The binder covers a tyrosine-rich surface of a DUF3601 domain-containing protein from Bacteroidota: an exposed strand, the loop that follows it, and charged residues along the rim. All structures here are computed, and each verdict on binding comes from a prediction of the interface rather than a measurement.

Target sequence: MVSVETCNGHLSDLRQGDRIKVIRGFKDFDGDEIKPDTVWTFVSYNYFPYDDGYTFTFDEGVIRLAGIDERNVLVLENAPQYFDLLT

Starting minibinder, 90 residues: GLILRVEPQAPGVDEPSVQYDPDTRTLTVYVPEGESLRDYRRLFESLLAGGSPMSPAIEARVRKRGVSPETFKRRLRRPLAPVQERARRQ

The two are predicted to dock like this:
């Protein structure tokens, strides 16, 4: 079994090439629906302090999670409930 | 140890941002056009050392964006803590 817990439970702990599977759906800060069973390959992140926000870049797309949004905070602080690390 | 890089921000992005690459142990700070690379380098060197001085120019810009300097520093410290922890263990 693979889980994000081995990365201290935060998406910023991912390394380039890590593959994640979404196990619980959510809506990101831009309003994009991130659906269960989505499998993406991590590239990098960029953190922006004005909105306490992360842009997580994957080969397949981008997930935007901002710490000023209560729903996004749940995802950021509980990453193992939303993502499995597949390697 | 940790390598600190301070670079110009991408054109059109008018806010600072931070990225950590664990493979190179490099923390990169992206500084918006019109802001001082030297001031941001000093800010991050201070934050990494546990300090809190921030130049008046950065404080003014942060306040103009509706964020208190204390909130700005607190937000920056949170993502830095895991980075500092890993660097210390090696």
């Amino acid at each position: 079994m693979v889980s994000v817990e081995t990365c201290n439970g935060h998406l910023s702990d991912l390394r380039q090439g890590d593959r994640i599977k979404v196990i619980r759906g959510f809506k990101d800060f831009d309003g994009d629906e991130i659906k269960p069973d989505t499998v993406w390959t991590f590239v990098s992140y960029n953190y922006f302090p004005y909105d306490d926000g992360y842009t997580f870049t994957f080969d397949e797309g981008v997930i935007r999670l901002a710490g000023i949004d209560e729903r996004n905070v749940l995802v950021l602080e509980n990453a193992p409930q939303y993502f499995d690390l597949l390697t | 140890g940790l390598i600190l890089r301070v670079e110009p921000q991408a054109p059109g992005v008018d806010e600072p941002s931070v990225q950590y690459d664990p493979d190179t142990r490099t923390l990169t700070v992206y500084v918006p056009e019109g802001e001082s690379l030297r001031d941001y380098r000093r800010l991050f060197e201070s934050l990494l050392a546990g300090g809190s001085p921030m130049s008046p120019a950065i404080e003014a810009r942060v306040r103009k964006r509706g964020v208190s300097p204390e909130t700005f520093k607190r937000r920056l410290r949170r993502p830095l803590a895991p980075v500092q922890e890993r660097a210390r263990r090696q």

The binder's second strand runs alongside target Tyr45 to Phe48, while its second and third helices gather around target Pro49 and Tyr50. Each round mutates the best design so far, called the parent.

Round 1. What does Val18Trp do in the binder's second strand?

Result: A large predicted loss. The backbone of Val18 hydrogen-bonds to target Asn46 and pairs with the backbone of target Tyr47. With tryptophan there, the model cannot place the binder reliably. The bulky ring probably keeps the strands from coming together.

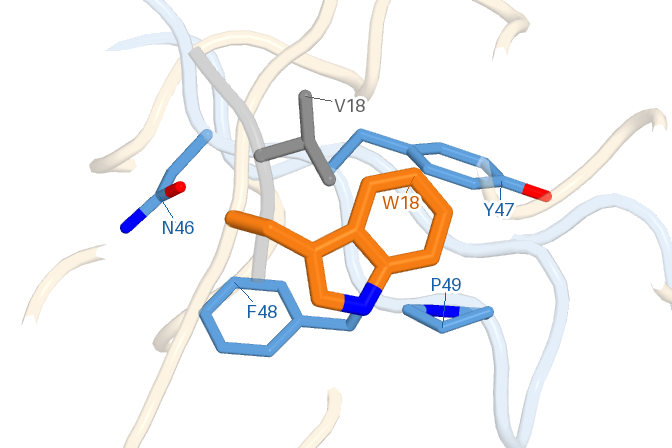
Val18Trp overlaid on the parent's pose, with the old side chain gray, the new one orange, and target Asn46, Tyr47, Phe48 and Pro49 blue. Throughout, dashed lines are the polar contacts of just the one model drawn; some don't hold up in repeat predictions, and the text doesn't count them.

Round 2. How does Arg75Met fare in the third helix?

Result: By the model, the design is far less likely to bind. Arg75 hydrogen-bonds to the backbone of target Pro49 and Tyr50, lies against Pro49 and Asp52, and bonds to Tyr47 through its own backbone. Methionine lacks arginine's charged, hydrogen-donating tip, and no dependable complex emerges.

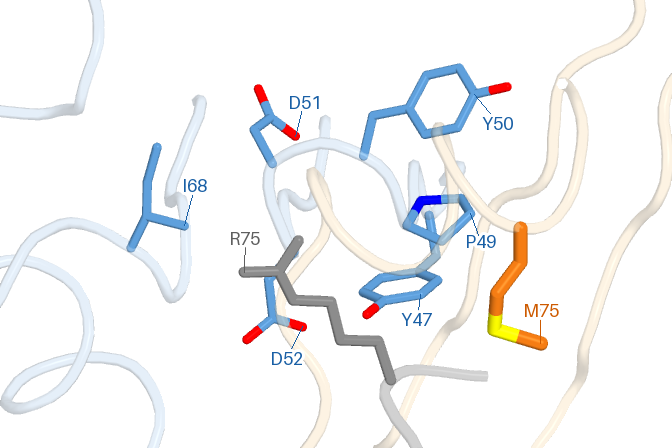
Arg75Met overlaid on the parent's pose, near target Tyr47, Pro49, Tyr50 and Asp52.

Round 3. What about Arg75Tyr at the same position?

Result: Predicted binding is about level, and the parent stays. Tyrosine keeps the backbone bond to target Tyr47 and the contact with Asp52, but gives up the bonds to Pro49 and Tyr50. Those bonds therefore look dispensable, perhaps provided that another flat, polar group fills the space.

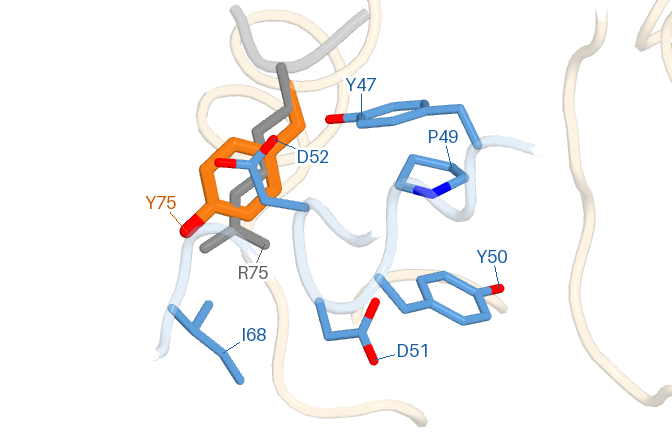
Arg75Tyr beside target Tyr47, Pro49, Tyr50 and Asp52.

Round 4. What follows from Arg61Tyr in the second helix?

Result: The predicted loss is large. Arg61 only grazes target Tyr50, yet the mutant has no trustworthy bound arrangement. The contacts do not explain this.

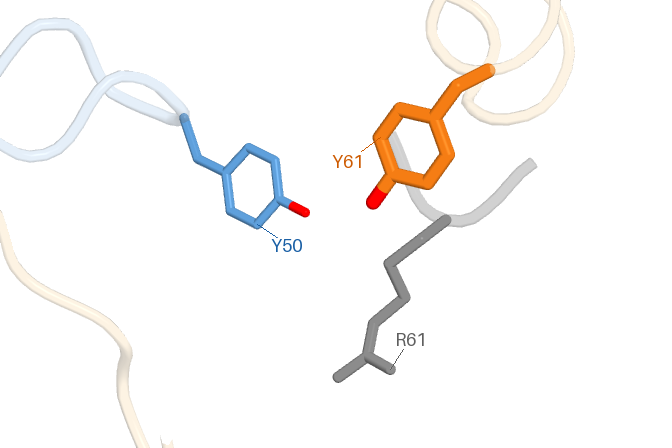
Arg61Tyr overlaid on the parent's pose, with target Tyr50.

Round 5. Does Tyr20Phe, in the second strand, make a difference?

Result: Hardly any, by the model, so the parent is kept. Tyr20 hydrogen-bonds through its backbone to target Tyr45, whereas phenylalanine only brushes that residue. Neither this bond nor the hydroxyl appears essential.

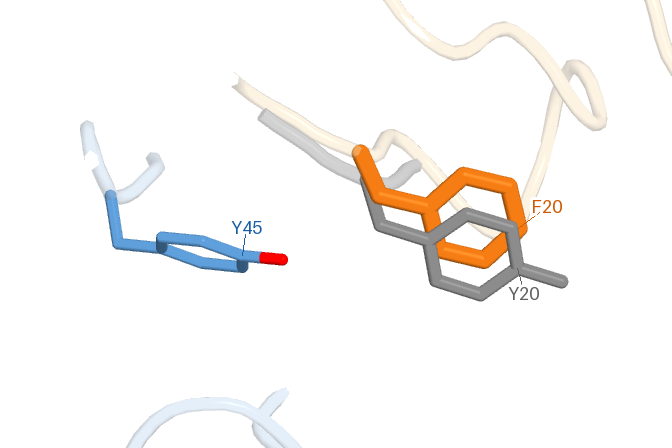
Tyr20Phe next to target Tyr45.

Round 6. How does the second helix take Arg65Ile?

Result: Binding becomes much less likely in the model. Arg65 rests against target Tyr50, and with isoleucine the binder finds no convincing position. A shorter, branched, nonpolar side chain may be a poor substitute for a long, charged one beside this ring.

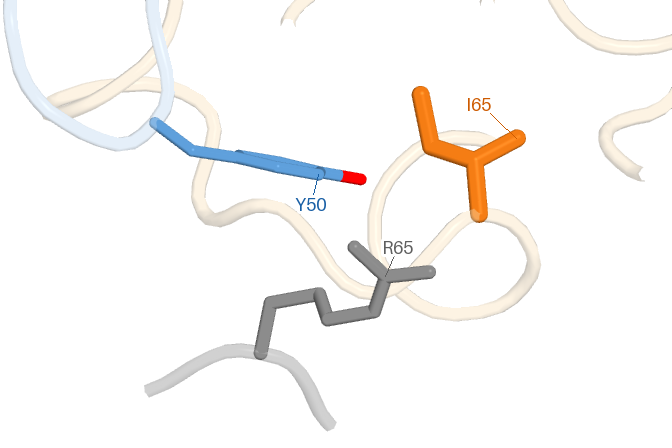
Arg65Ile overlaid on the parent's pose, with target Tyr50.

Round 7. What comes of Gln9Met + Tyr30Arg + Arg75Lys?

Result: Together they bring a large predicted loss. Loop position 9 remains at the fringe of target Phe48, and Arg30, in the third strand, gains a hydrogen bond to target Asn46. Lys75 still meets target Tyr47 and Asp52 but loses Pro49 and Tyr50. Elsewhere, binder Ser17 and Val18 lose their bonds to target Asn46 and binder Val67 leaves Tyr50, though binder Pro16 picks up Pro49. A disturbed strand pairing may contribute, but no single mutation can be blamed.

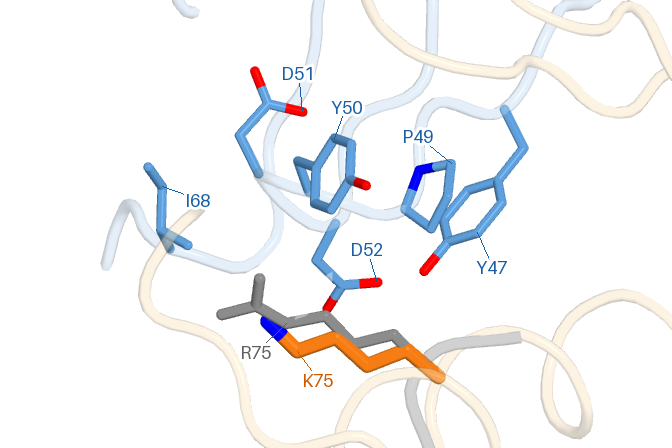
Arg75Lys near target Tyr47, Pro49, Tyr50 and Asp52.

Round 8. What is the effect of Gln19Tyr in the second strand?

Result: The model makes this design far less likely to bind. Gln19 hydrogen-bonds to the backbone of target Tyr45, while the tyrosine variant cannot be placed with any certainty. A rigid ring may fit poorly where the slimmer amide reaches the target's strand.

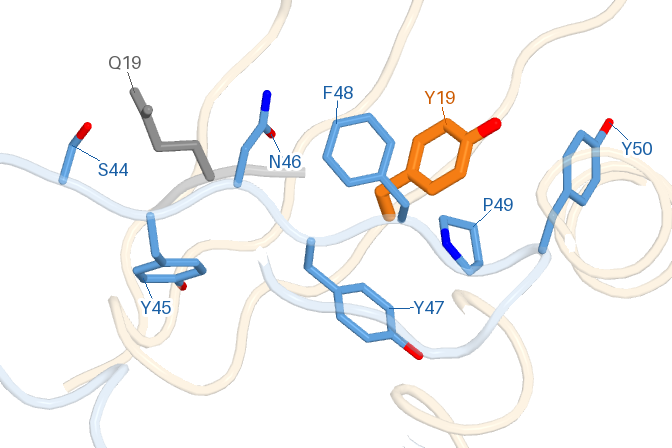
Gln19Tyr overlaid on the parent's pose, along target Ser44 to Tyr50.

Round 9. Where does Arg75Leu leave the design?

Result: With a large predicted loss. No reliable complex replaces the one in which arginine grips the target loop from Pro49 to Asp52. Leucine behaves like methionine and unlike tyrosine, suggesting that nonpolar bulk alone does not suit this site.

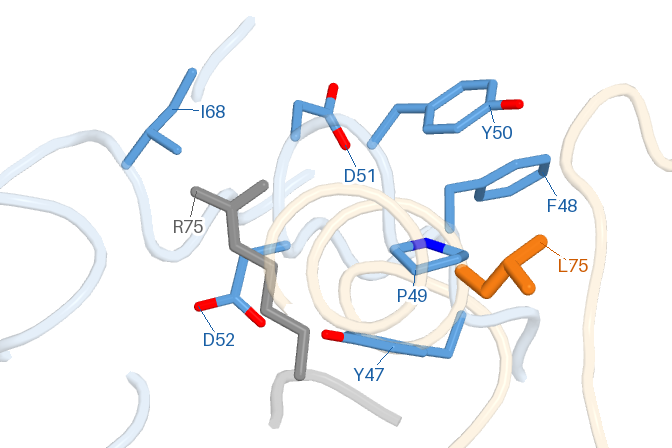
Arg75Leu overlaid on the parent's pose, near target Tyr47 to Asp52 and Ile68.

Round 10. How does Val13Ala + Glu15Asp + Arg78Glu compare with the parent?

Result: It is roughly a tie in the prediction, and none of the mutations is kept. In the binder's loop, Ala13 and Asp15 fall short of target Phe48, although Asp15 still meets Tyr50. In the third helix, the charge reversal at 78 removes a salt bridge to target Asp52. Binder Val18 loses its bond to target Asn46, while binder Ser17 settles against Asn46 and Val62 against Tyr50. These new contacts may offset the losses.

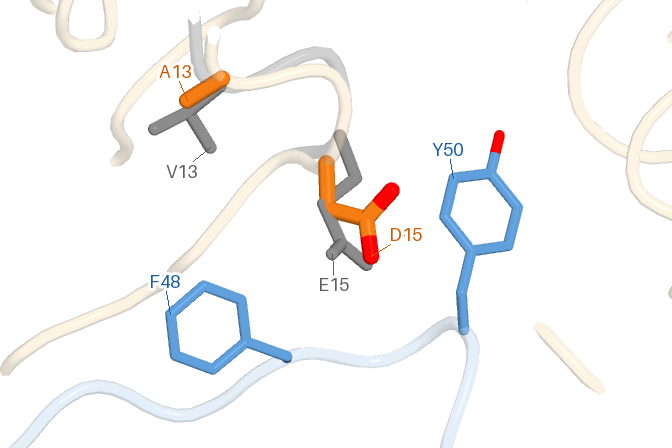
Glu15Asp and Val13Ala with target Phe48 and Tyr50.

Round 11. What happens with Arg65Lys?

Result: Predicted binding holds steady, and the parent remains. Lysine lies against target Tyr50 as arginine does. Set beside the isoleucine result, this suggests a preference for a long, flexible, positive side chain, a common partner for an aromatic ring.

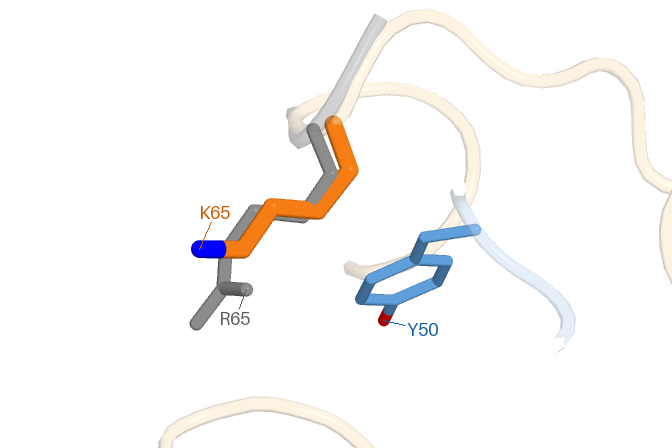
Arg65Lys beside target Tyr50.

Round 12. What does Phe72Ala do in the third helix?

Result: It causes a steep predicted loss. Phe72 sits against target Pro49 and Tyr50, and the alanine variant has no well-defined placement. Aromatic rings pack well on both proline and tyrosine, and a methyl group probably leaves that surface uncovered.

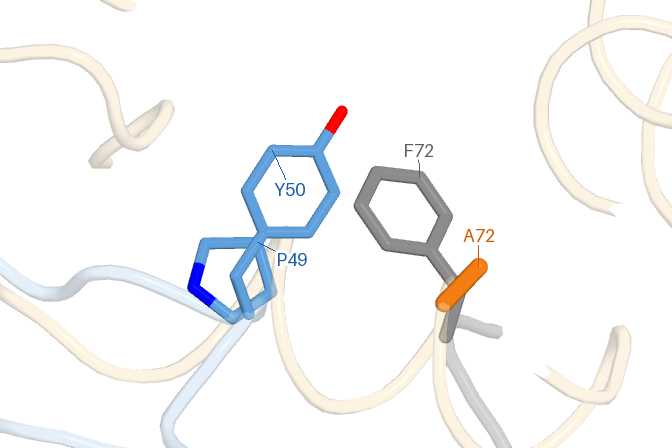
Phe72Ala overlaid on the parent's pose, with target Pro49 and Tyr50.

Round 13. And Pro79Phe, farther along that helix?

Result: A predicted gain, making this design the new parent. Proline touches only target Tyr47, whereas phenylalanine reaches Tyr45, Tyr47 and Tyr54. Binder Arg75 loses its backbone bond to Tyr47 and its packing against Pro49, but fuller coverage of the tyrosine cluster seems to outweigh that. Removing a proline may also ease the helix.

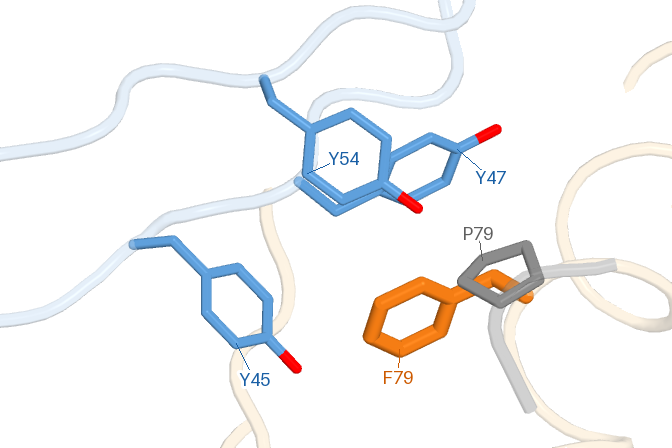
Pro79Phe with target Tyr45, Tyr47 and Tyr54.

Round 14. How does the new parent respond to Tyr20Phe + Phe79His + Pro82Arg?

Result: The model finds no appreciable change, and the set is not carried forward. His79 keeps contact with the target's tyrosine cluster and adds a hydrogen bond to Tyr54. Arg82, replacing a proline with no lasting contact, also bonds to Tyr54 and lies against target His10. Binder Arg86 gains packing against target Asp13, while Phe20 again loses the bond to Tyr45. Extra hydrogen bonds need not add up to a predicted gain.

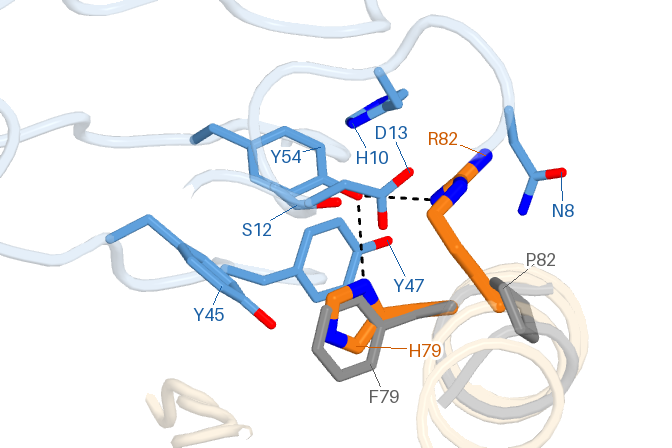
Phe79His and Pro82Arg near target His10, Asp13, Tyr45, Tyr47 and Tyr54.

Round 15. What comes of Val18Ser + Pro82Arg + Ala87Val?

Result: By the model, this design is more likely to bind, and it becomes the parent. Ser18 keeps the backbone pairing with target Tyr47 and restores a backbone bond to Asn46 that the previous parent lacks. In the third helix, Arg82 reaches target His10 and Arg86 settles against target Asp13, while position 87 has no stable contact before or after. The mutations share the credit, since none is tested alone.

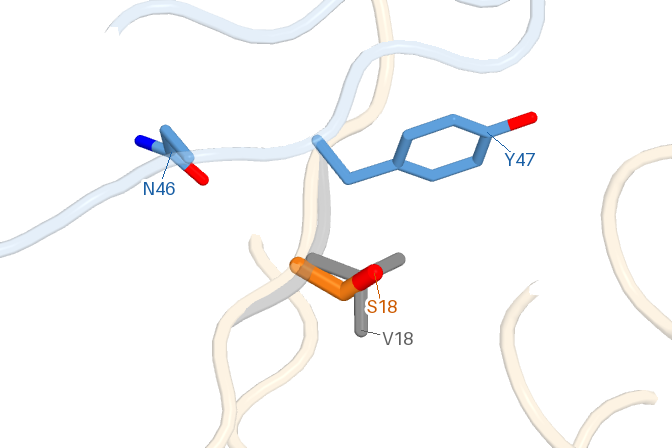
Val18Ser alongside target Asn46 and Tyr47.

Round 16. Does Leu76Met, in the third helix, change anything?

Result: The prediction barely moves, so leucine stays. Both side chains rest on target Pro49, which seems to accept either of these similarly sized nonpolar partners.

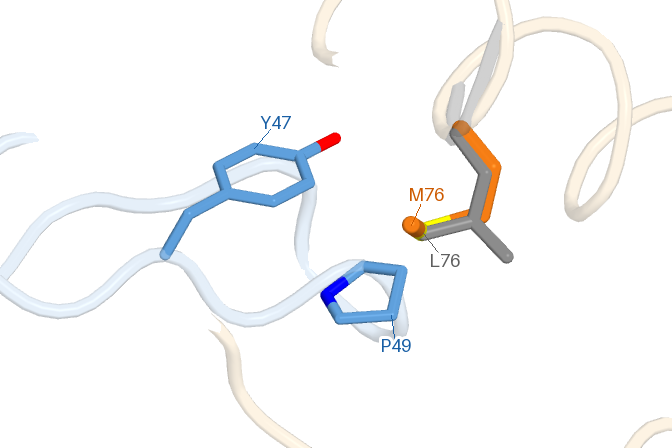
Leu76Met with target Tyr47 and Pro49.

Round 17. What is the effect of Glu15Ala in the loop before the second strand?

Result: The design is about as likely to bind as its parent in the model, and is not adopted. Alanine removes a negative charge near target Asp51 and still touches Tyr50, but loses Phe48. Reduced repulsion and reduced packing may cancel, or both may matter little.

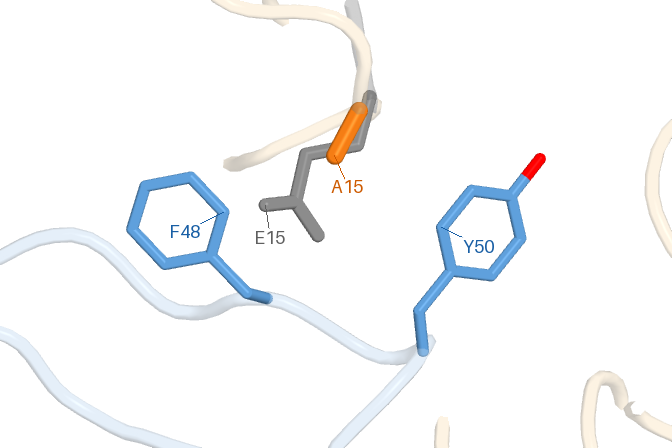
Glu15Ala beside target Phe48 and Tyr50.

Round 18. How does Pro16Gly + Arg61Asn + Val62Ala fare?

Result: There is no clear predicted gain or loss, and the parent stands. At target Tyr50, Gly16 trades proline's packing for a backbone hydrogen bond, Asn61 stays marginal, and Ala62 loses valine's contact. Binder Ser17 and Arg75 gain packing on target Asn46 and Pro49, respectively, and binder Glu15 is no longer close to Asp51. Binder Ser18 and Arg86 lose their bonds to target Asn46 and Ser12. The exchanges appear to balance.

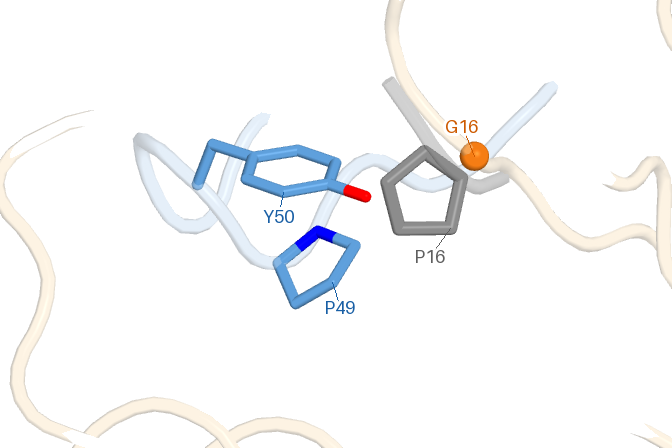
Pro16Gly near target Pro49 and Tyr50.

The best design overall comes from round 15 and carries Val18Ser + Pro79Phe + Pro82Arg + Ala87Val. Its interface is predicted with confidence, and by the model it is far more likely to bind than the starting design.

Final sequence: GLILRVEPQAPGVDEPSSQYDPDTRTLTVYVPEGESLRDYRRLFESLLAGGSPMSPAIEARVRKRGVSPETFKRRLRRFLARVQERVRRQ

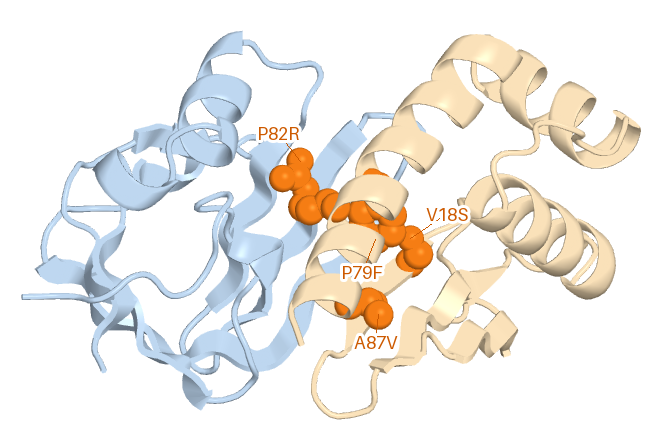
The whole final complex, with the target pale blue, the binder pale orange, and the side chains changed by Val18Ser + Pro79Phe + Pro82Arg + Ala87Val as orange spheres.

The predictions favor a binder that pairs with the target's strand, encloses its loop and covers its tyrosine cluster. Along target Tyr45 to Tyr47, they favor a small residue at binder position 18, serine or valine, and glutamine at 19. Large aromatics are best avoided at both.

Around target Pro49 and Tyr50, they favor phenylalanine at binder position 72, leucine or methionine at 76, and arginine or lysine rather than isoleucine at 65. Position 75 accepts arginine or tyrosine, but the nonpolar methionine and leucine bring large predicted losses, as do alanine at 72 and tyrosine at 61. Positions 15 and 20 are more forgiving of the changes tried.

Over target Tyr45, Tyr47 and Tyr54, they favor an aromatic ring at binder position 79, where phenylalanine gives the only predicted gain traced to a single mutation. Arginines at 82 and 86 extend the best design's interface to target His10 and Asp13, although their separate contributions remain untested.